User: The target is a nuclear transport factor 2 family protein from a Chloroflexota bacterium. Where does my 67-residue minibinder sit on it?

Target: MKRSATDEESIRGVATAYLESWLDGDGERMRGALHPDLAKRGLDYADGRPSGVHHLTADYMGRSAAKGPRPQFARTCEVTVLDIADNIASVKVMSEPFVDYLHLAKLEGRWSIVNVLYEDREPAN

Starting binder: SARDRYFETRRRLRERGLQEELYERLAERHPEAVAELEDFSAVATVDLLLQNASDDTYDIAAEVLAQ

Modelled complex:
Amino acid sequence: MKRSATDEESIRGVATAYLESWLDGDGERMRGALHPDLAKRGLDYADGRPSGVHHLTADYMGRSAAKGPRPQFARTCEVTVLDIADNIASVKVMSEPFVDYLHLAKLEGRWSIVNVLYEDREPAN
Amino acid sequence: SARDRYFETRRRLRERGLQEELYERLAERHPEAVAELEDFSAVATVDLLLQNASDDTYDIAAEVLAQ
């Protein structure tokens, strides 16, 4: 039976693929999680404080993932689905280095990431 | 302690305002990597390169932080 629970499973899978592909160096998996028109933004920092915003594209994210695995980061990936509407969703992904807020869209039956806003994390301990 | 290298390096560069100095060193020693990120500010470039960092990148950052 296909309902919001099935959508939730797909949404979690896409969010997980987004982070794991970057950690694993898998550019194809990264591109598969992203809509080609992705708008991703992250905070810039000066003197330890947010000072600006940078803009990243789906192509950049695919190339960034493809640079290779990143064993310096723990593979923690905490996905919290914040809300699911009919064809859009909001998700939080917490990894060791980042907090990412994602917006996903379901287009032609397939969920992909269309927006990201992320910031850096300080390690817990 | 090698575990915390990314986070500690990032934190120290930001707190001391040394990202632009690291950018200049990276531009000299790894011009192709910096050129790939030419659309980003110096601060963003440094942060993105630290995410991909080789041991050589961290060695250069250590030189900057030792000043």

Advisor: It covers strands, helices and loops, including the target's aromatic Y45, Y60 and F73 and acidic D120 and E122. All structures and binding effects here are computed, so experiments might show otherwise.

User: Binder loop residue A53 grazes target Q72. Which way would predicted binding move with A53N?

Advisor: Probably nowhere; the prediction stays flat. N53 rests against Q72, apparently adding little, so the starting design remains the running best.

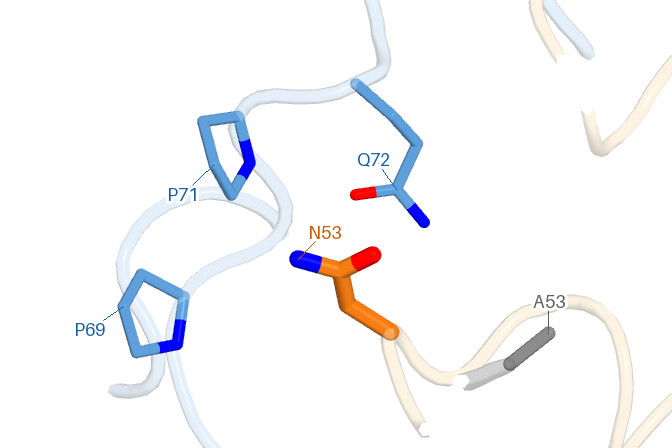
A53N near target P69, P71 and Q72, with the old side chain gray, the new one orange and target residues blue. Dashes in these pictures mark polar contacts in a single prediction; a bond that most other predictions lack is treated as absent in the text.

User: Is a variant with A2M, R10K, F40L and L48F predicted to bind more tightly or loosely? A2 has no steady partner, R10 engages target D120, R121 and E122, F40 touches target H54, L56 and Y60, and L48 also meets Y60.

Advisor: More tightly, by prediction, making this the running best. M2 reaches target Q72, K10 keeps only the D120 salt bridge, and L40 keeps only Y60. F48 spreads across target Y60, R63, S64 and K67. Its broader ring may help, but no substitution is isolated.

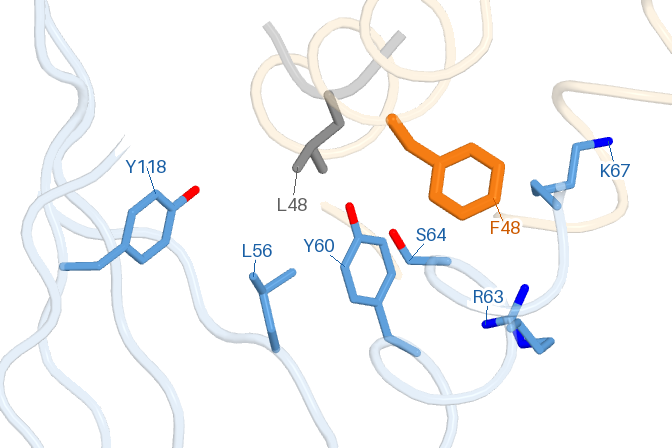
L48F among target L56, Y60, R63, S64 and K67.

User: Binder R11, in helix 1, lies against target E122. Does R11T compromise predicted binding?

Advisor: No, it is predicted to match the running best, which stays. T11 hardly reaches E122, suggesting that contact is dispensable.

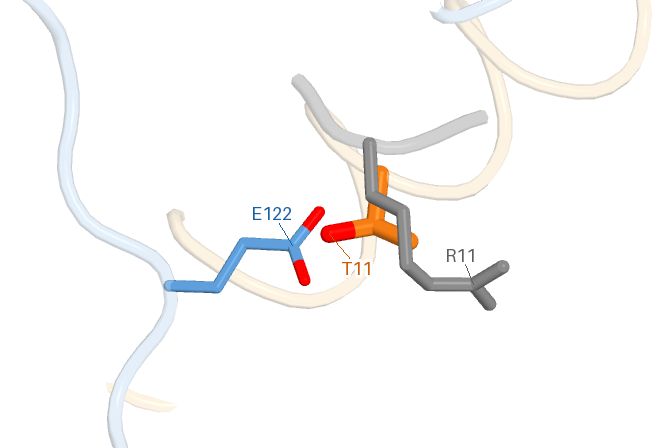
R11T beside target E122.

User: How do K10F, R14Y, E15G and F48I alter recognition? K10 and R14 pair with target D120, R14 also meets target Y45 and G48, E15 skims G48, and F48 covers the target's Y60 helix.

Advisor: Predicted recognition worsens sharply, with no reliable bound arrangement. Losing both positive charges near D120 is one plausible cause.

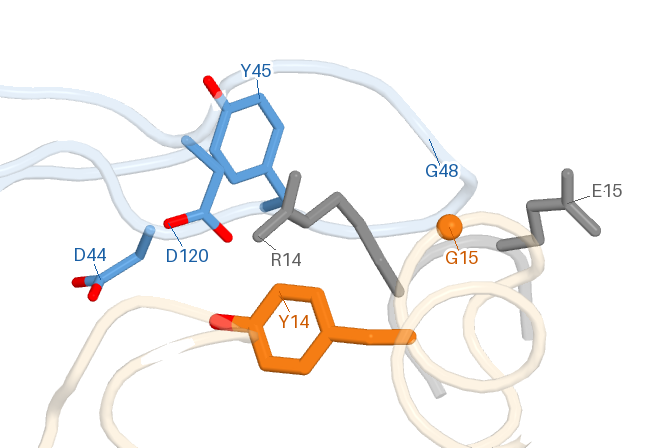
R14Y and E15G near target Y45, G48 and D120.

User: Would K10V, A44S, F48L and A53G destabilise the complex? K10 pairs with target D120, A44 touches target H54, F48 covers target Y60, and A53 has no steady contact.

Advisor: Yes, it is expected to be much less stable, and the binder cannot be placed with confidence. The lost charge and smaller side chain at 48 could both contribute.

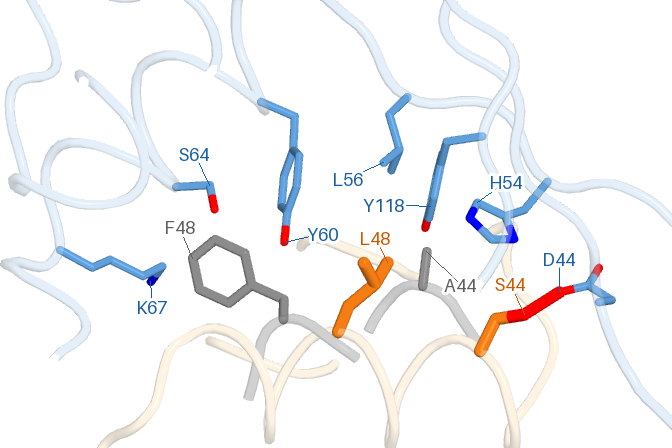
F48L and A44S near target H54, L56 and Y60.

User: Binder F7, in helix 1, nestles among target F73, E96, P97 and P123. Where would F7I move computed binding?

Advisor: Steeply downward, in the prediction, leaving no dependable pose. Branched isoleucine probably cannot replace a flat ring against these aromatic and proline surfaces.

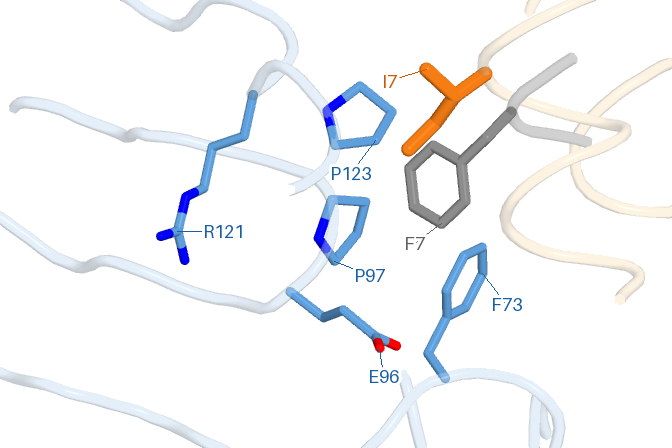
F7I among target F73, E96, P97 and P123.

User: Is a variant with F7W, R11K, R14Y and Q51L expected to be tighter or looser? F7 occupies that same patch, R11 touches target E122, R14 engages target Y45, G48 and D120, and Q51 meets target W22 and R70.

Advisor: Far looser, as modelled. Its placement is too uncertain to read contacts from, though tryptophan's bulk or the loss of R14's charge may matter.

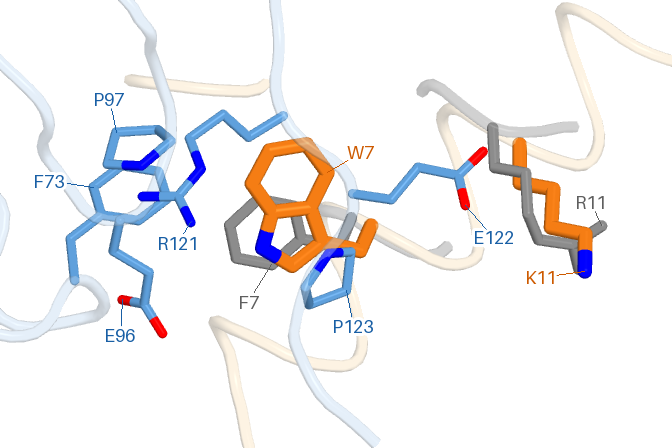
F7W and R11K near target F73, P97, E122 and P123.

User: Does R14V alone compromise modelled binding? This helix 1 arginine lies on target Y45, forms a salt bridge with target D120, and shares a backbone hydrogen bond with target G48.

Advisor: Yes, predicted binding suffers badly, and no trustworthy pose emerges. Valine probably lacks both the reach for Y45 and the charge for D120.

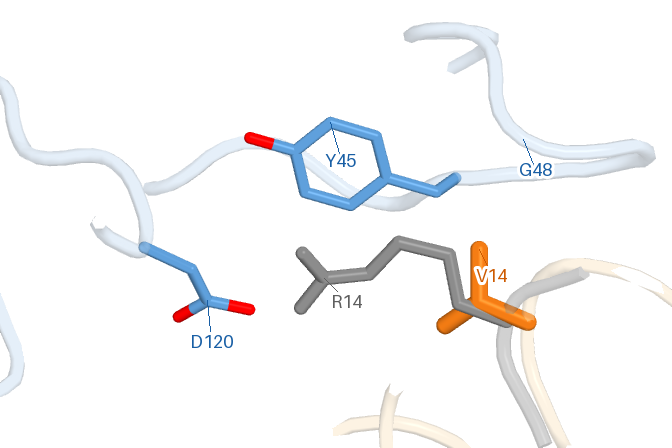
R14V near target Y45, G48 and D120.

User: What do Y6E, L40E, A44G and F48V do to recognition? Y6 touches target F73, A44 target H54, and both L40 and F48 target Y60.

Advisor: Computed recognition becomes far worse, without a well-defined complex. Stripping away so much nonpolar surface is a likely cause, though the individual effects are unknown.

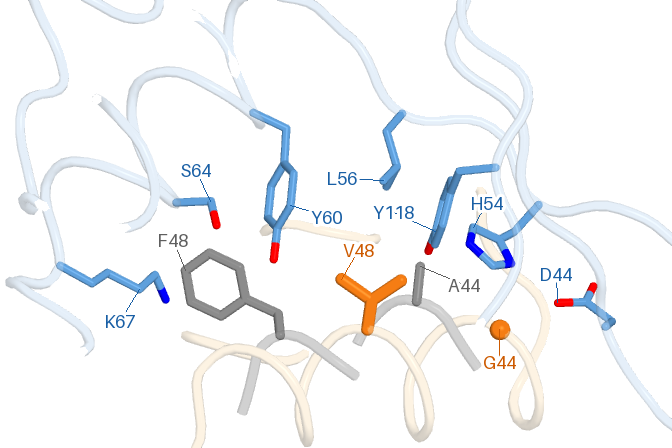
F48V and A44G near target H54, L56 and Y60.

User: Binder V43, in helix 4, leans on target D44. Would you expect V43D to destabilise the complex?

Advisor: No, it is predicted to stabilise it, and this variant becomes the running best. D43 hydrogen-bonds to the backbone of target Y45, which seems to outweigh sitting beside the similarly charged D44.

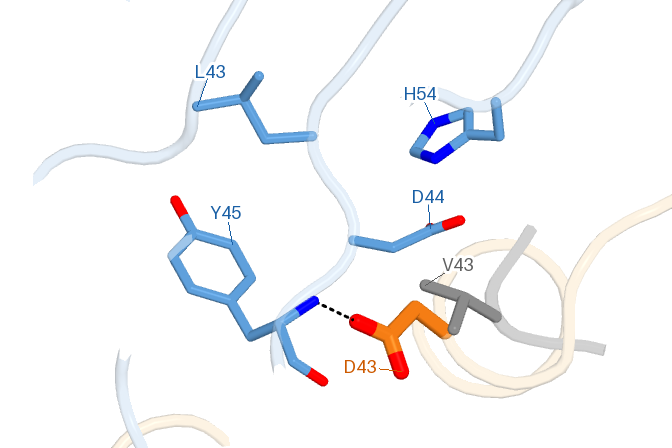
V43D beside target L43, D44, Y45 and H54.

User: Binder M2, in helix 1, now only brushes target Q72. If the running best acquires M2L, which way does predicted binding go?

Advisor: It is expected to stay level, so M2 is kept. Leucine settles against Q72, but that contact seems to offer little.

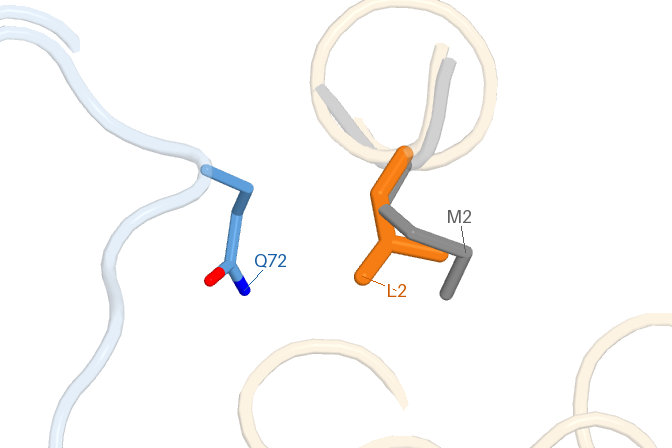
M2L beside target Q72.

User: Binder D47, in helix 4, sits close to another acid, target D120. Is the D47I variant expected to bind more tightly or loosely?

Advisor: More tightly, according to the prediction, and it is carried forward. I47 scarcely contacts D120, so relief of repulsion is the likely benefit. Binder K10 also gains a salt bridge to target E122 and a hydrogen bond to the target's R121 backbone, while binder Q19 bonds to the target's Y45 backbone. Some contacts go, including binder R14's bond to target G48.

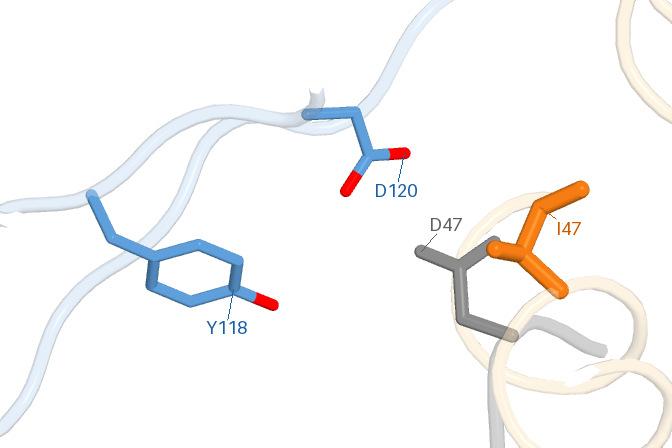
D47I near target Y118 and D120.

User: Do K10R, D43V, F48L and A53G compromise computed binding? K10 engages target D120, R121 and E122, D43 bonds to target Y45, F48 now covers target H54, L56 and Y60, and A53 grazes target Q72.

Advisor: Yes, severely, in the prediction. R10 keeps both salt bridges but not the R121 bond, V43 loses the Y45 bond, L48 touches only L56, and G53 still grazes Q72. The losses at 43 and 48 plausibly contribute, but cannot be separated from the rest.

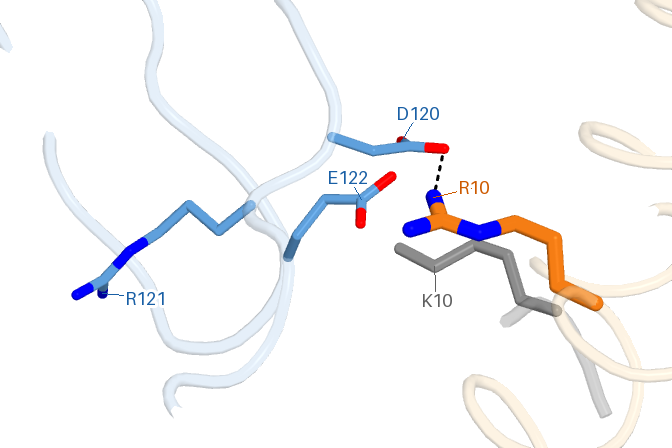
K10R near target D120, R121 and E122.

User: Binder F7 still sits among target F73, E96, P97 and P123. How does F7Y alter recognition?

Advisor: Predicted recognition is essentially unchanged, so F7 stays. Y7 adds hydrogen bonds to E96 but loses P97, perhaps an even trade that preserves the ring.

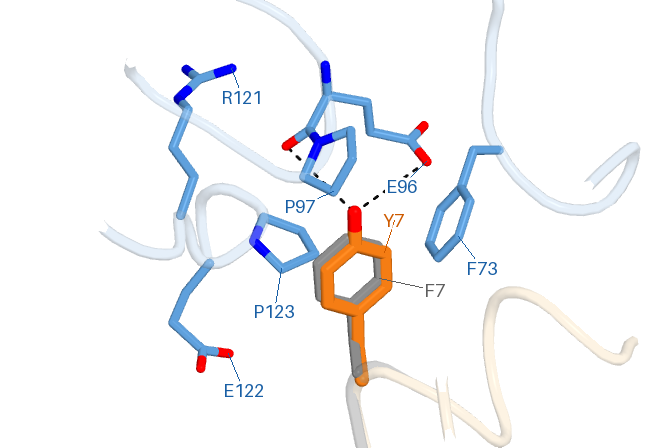
F7Y among target F73, E96, P97 and P123.

User: Binder K10, in helix 1, bridges target D120 and E122 and bonds to the target's R121 backbone. Would K10L destabilise the complex?

Advisor: Yes, a large loss of stability is predicted. L10 makes only glancing contact with D120, suggesting that this acidic patch needs a positive partner.

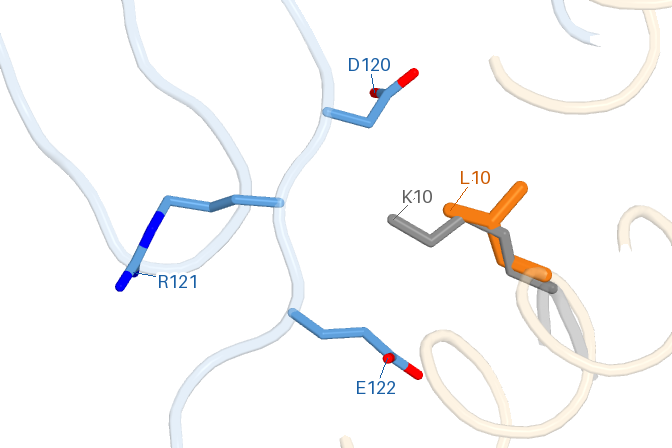
K10L near target D120, R121 and E122.

User: Which way would predicted binding move with F7I, A44N, I47V and Q51M? F7 fills the patch around target P97, A44 touches target H54, I47 skims target D120, and Q51 meets target W22, F98, R70 and Q72.

Advisor: Far downward, as computed. I7 retains only target P123, N44 and V47 keep similar contacts, and M51 loses the backbone hydrogen bond to R70. F7I was very damaging alone, making it the leading suspect.

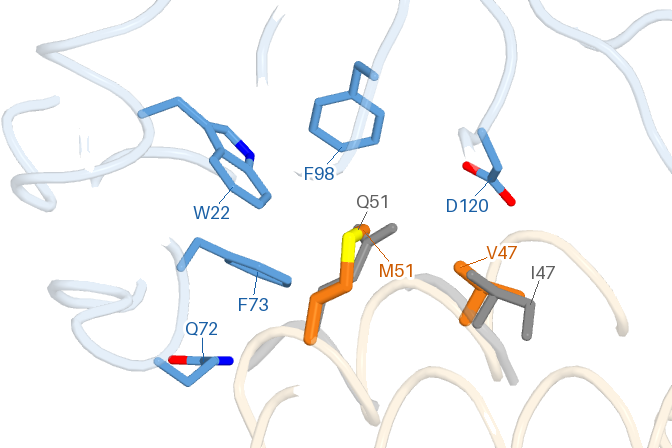
Q51M and I47V near target W22, Q72, F98 and D120.

User: Which design comes out best overall?

Advisor: The one carrying A2M, R10K, F40L, V43D, D47I and L48F. It is predicted to bind far better than the start, with a confidently modelled interface.

Final binder: SMRDRYFETKRRLRERGLQEELYERLAERHPEAVAELEDLSADATVIFLLQNASDDTYDIAAEVLAQ

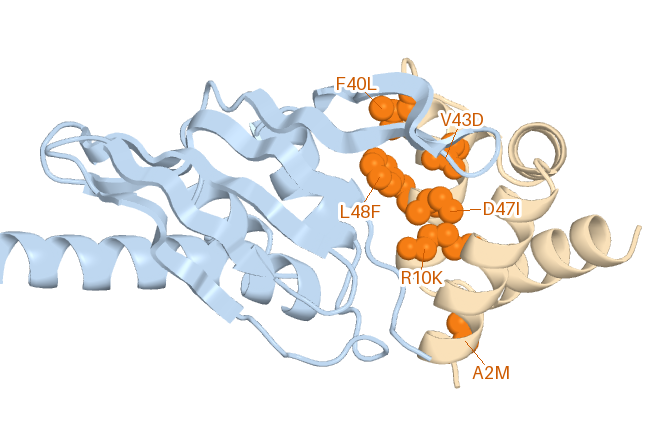
The final complex, with the target pale blue, the binder pale orange and side chains that differ from the start as orange spheres.

User: What does this target want from a binder?

Advisor: In helix 1, the predictions favor phenylalanine or tyrosine at binder position 7, against target F73 and P123, and long positive side chains at 10 and 14, facing the acidic patch around target D120. In helix 4, they favor aspartate at 43, accepting a hydrogen bond from the target's Y45 backbone, and an uncharged residue such as isoleucine at 47.

Phenylalanine at binder position 48, over target L56 and Y60, also looks favorable, as do binder Y6 on target F73 and binder Q51 on target W22 and F98, though that evidence comes only from combined substitutions. Binder positions 2, 11 and 53 tolerate the single changes tried. The predictions argue against replacing F7, K10 or R14 with aliphatic side chains, and against placing an acid at 47 beside target D120.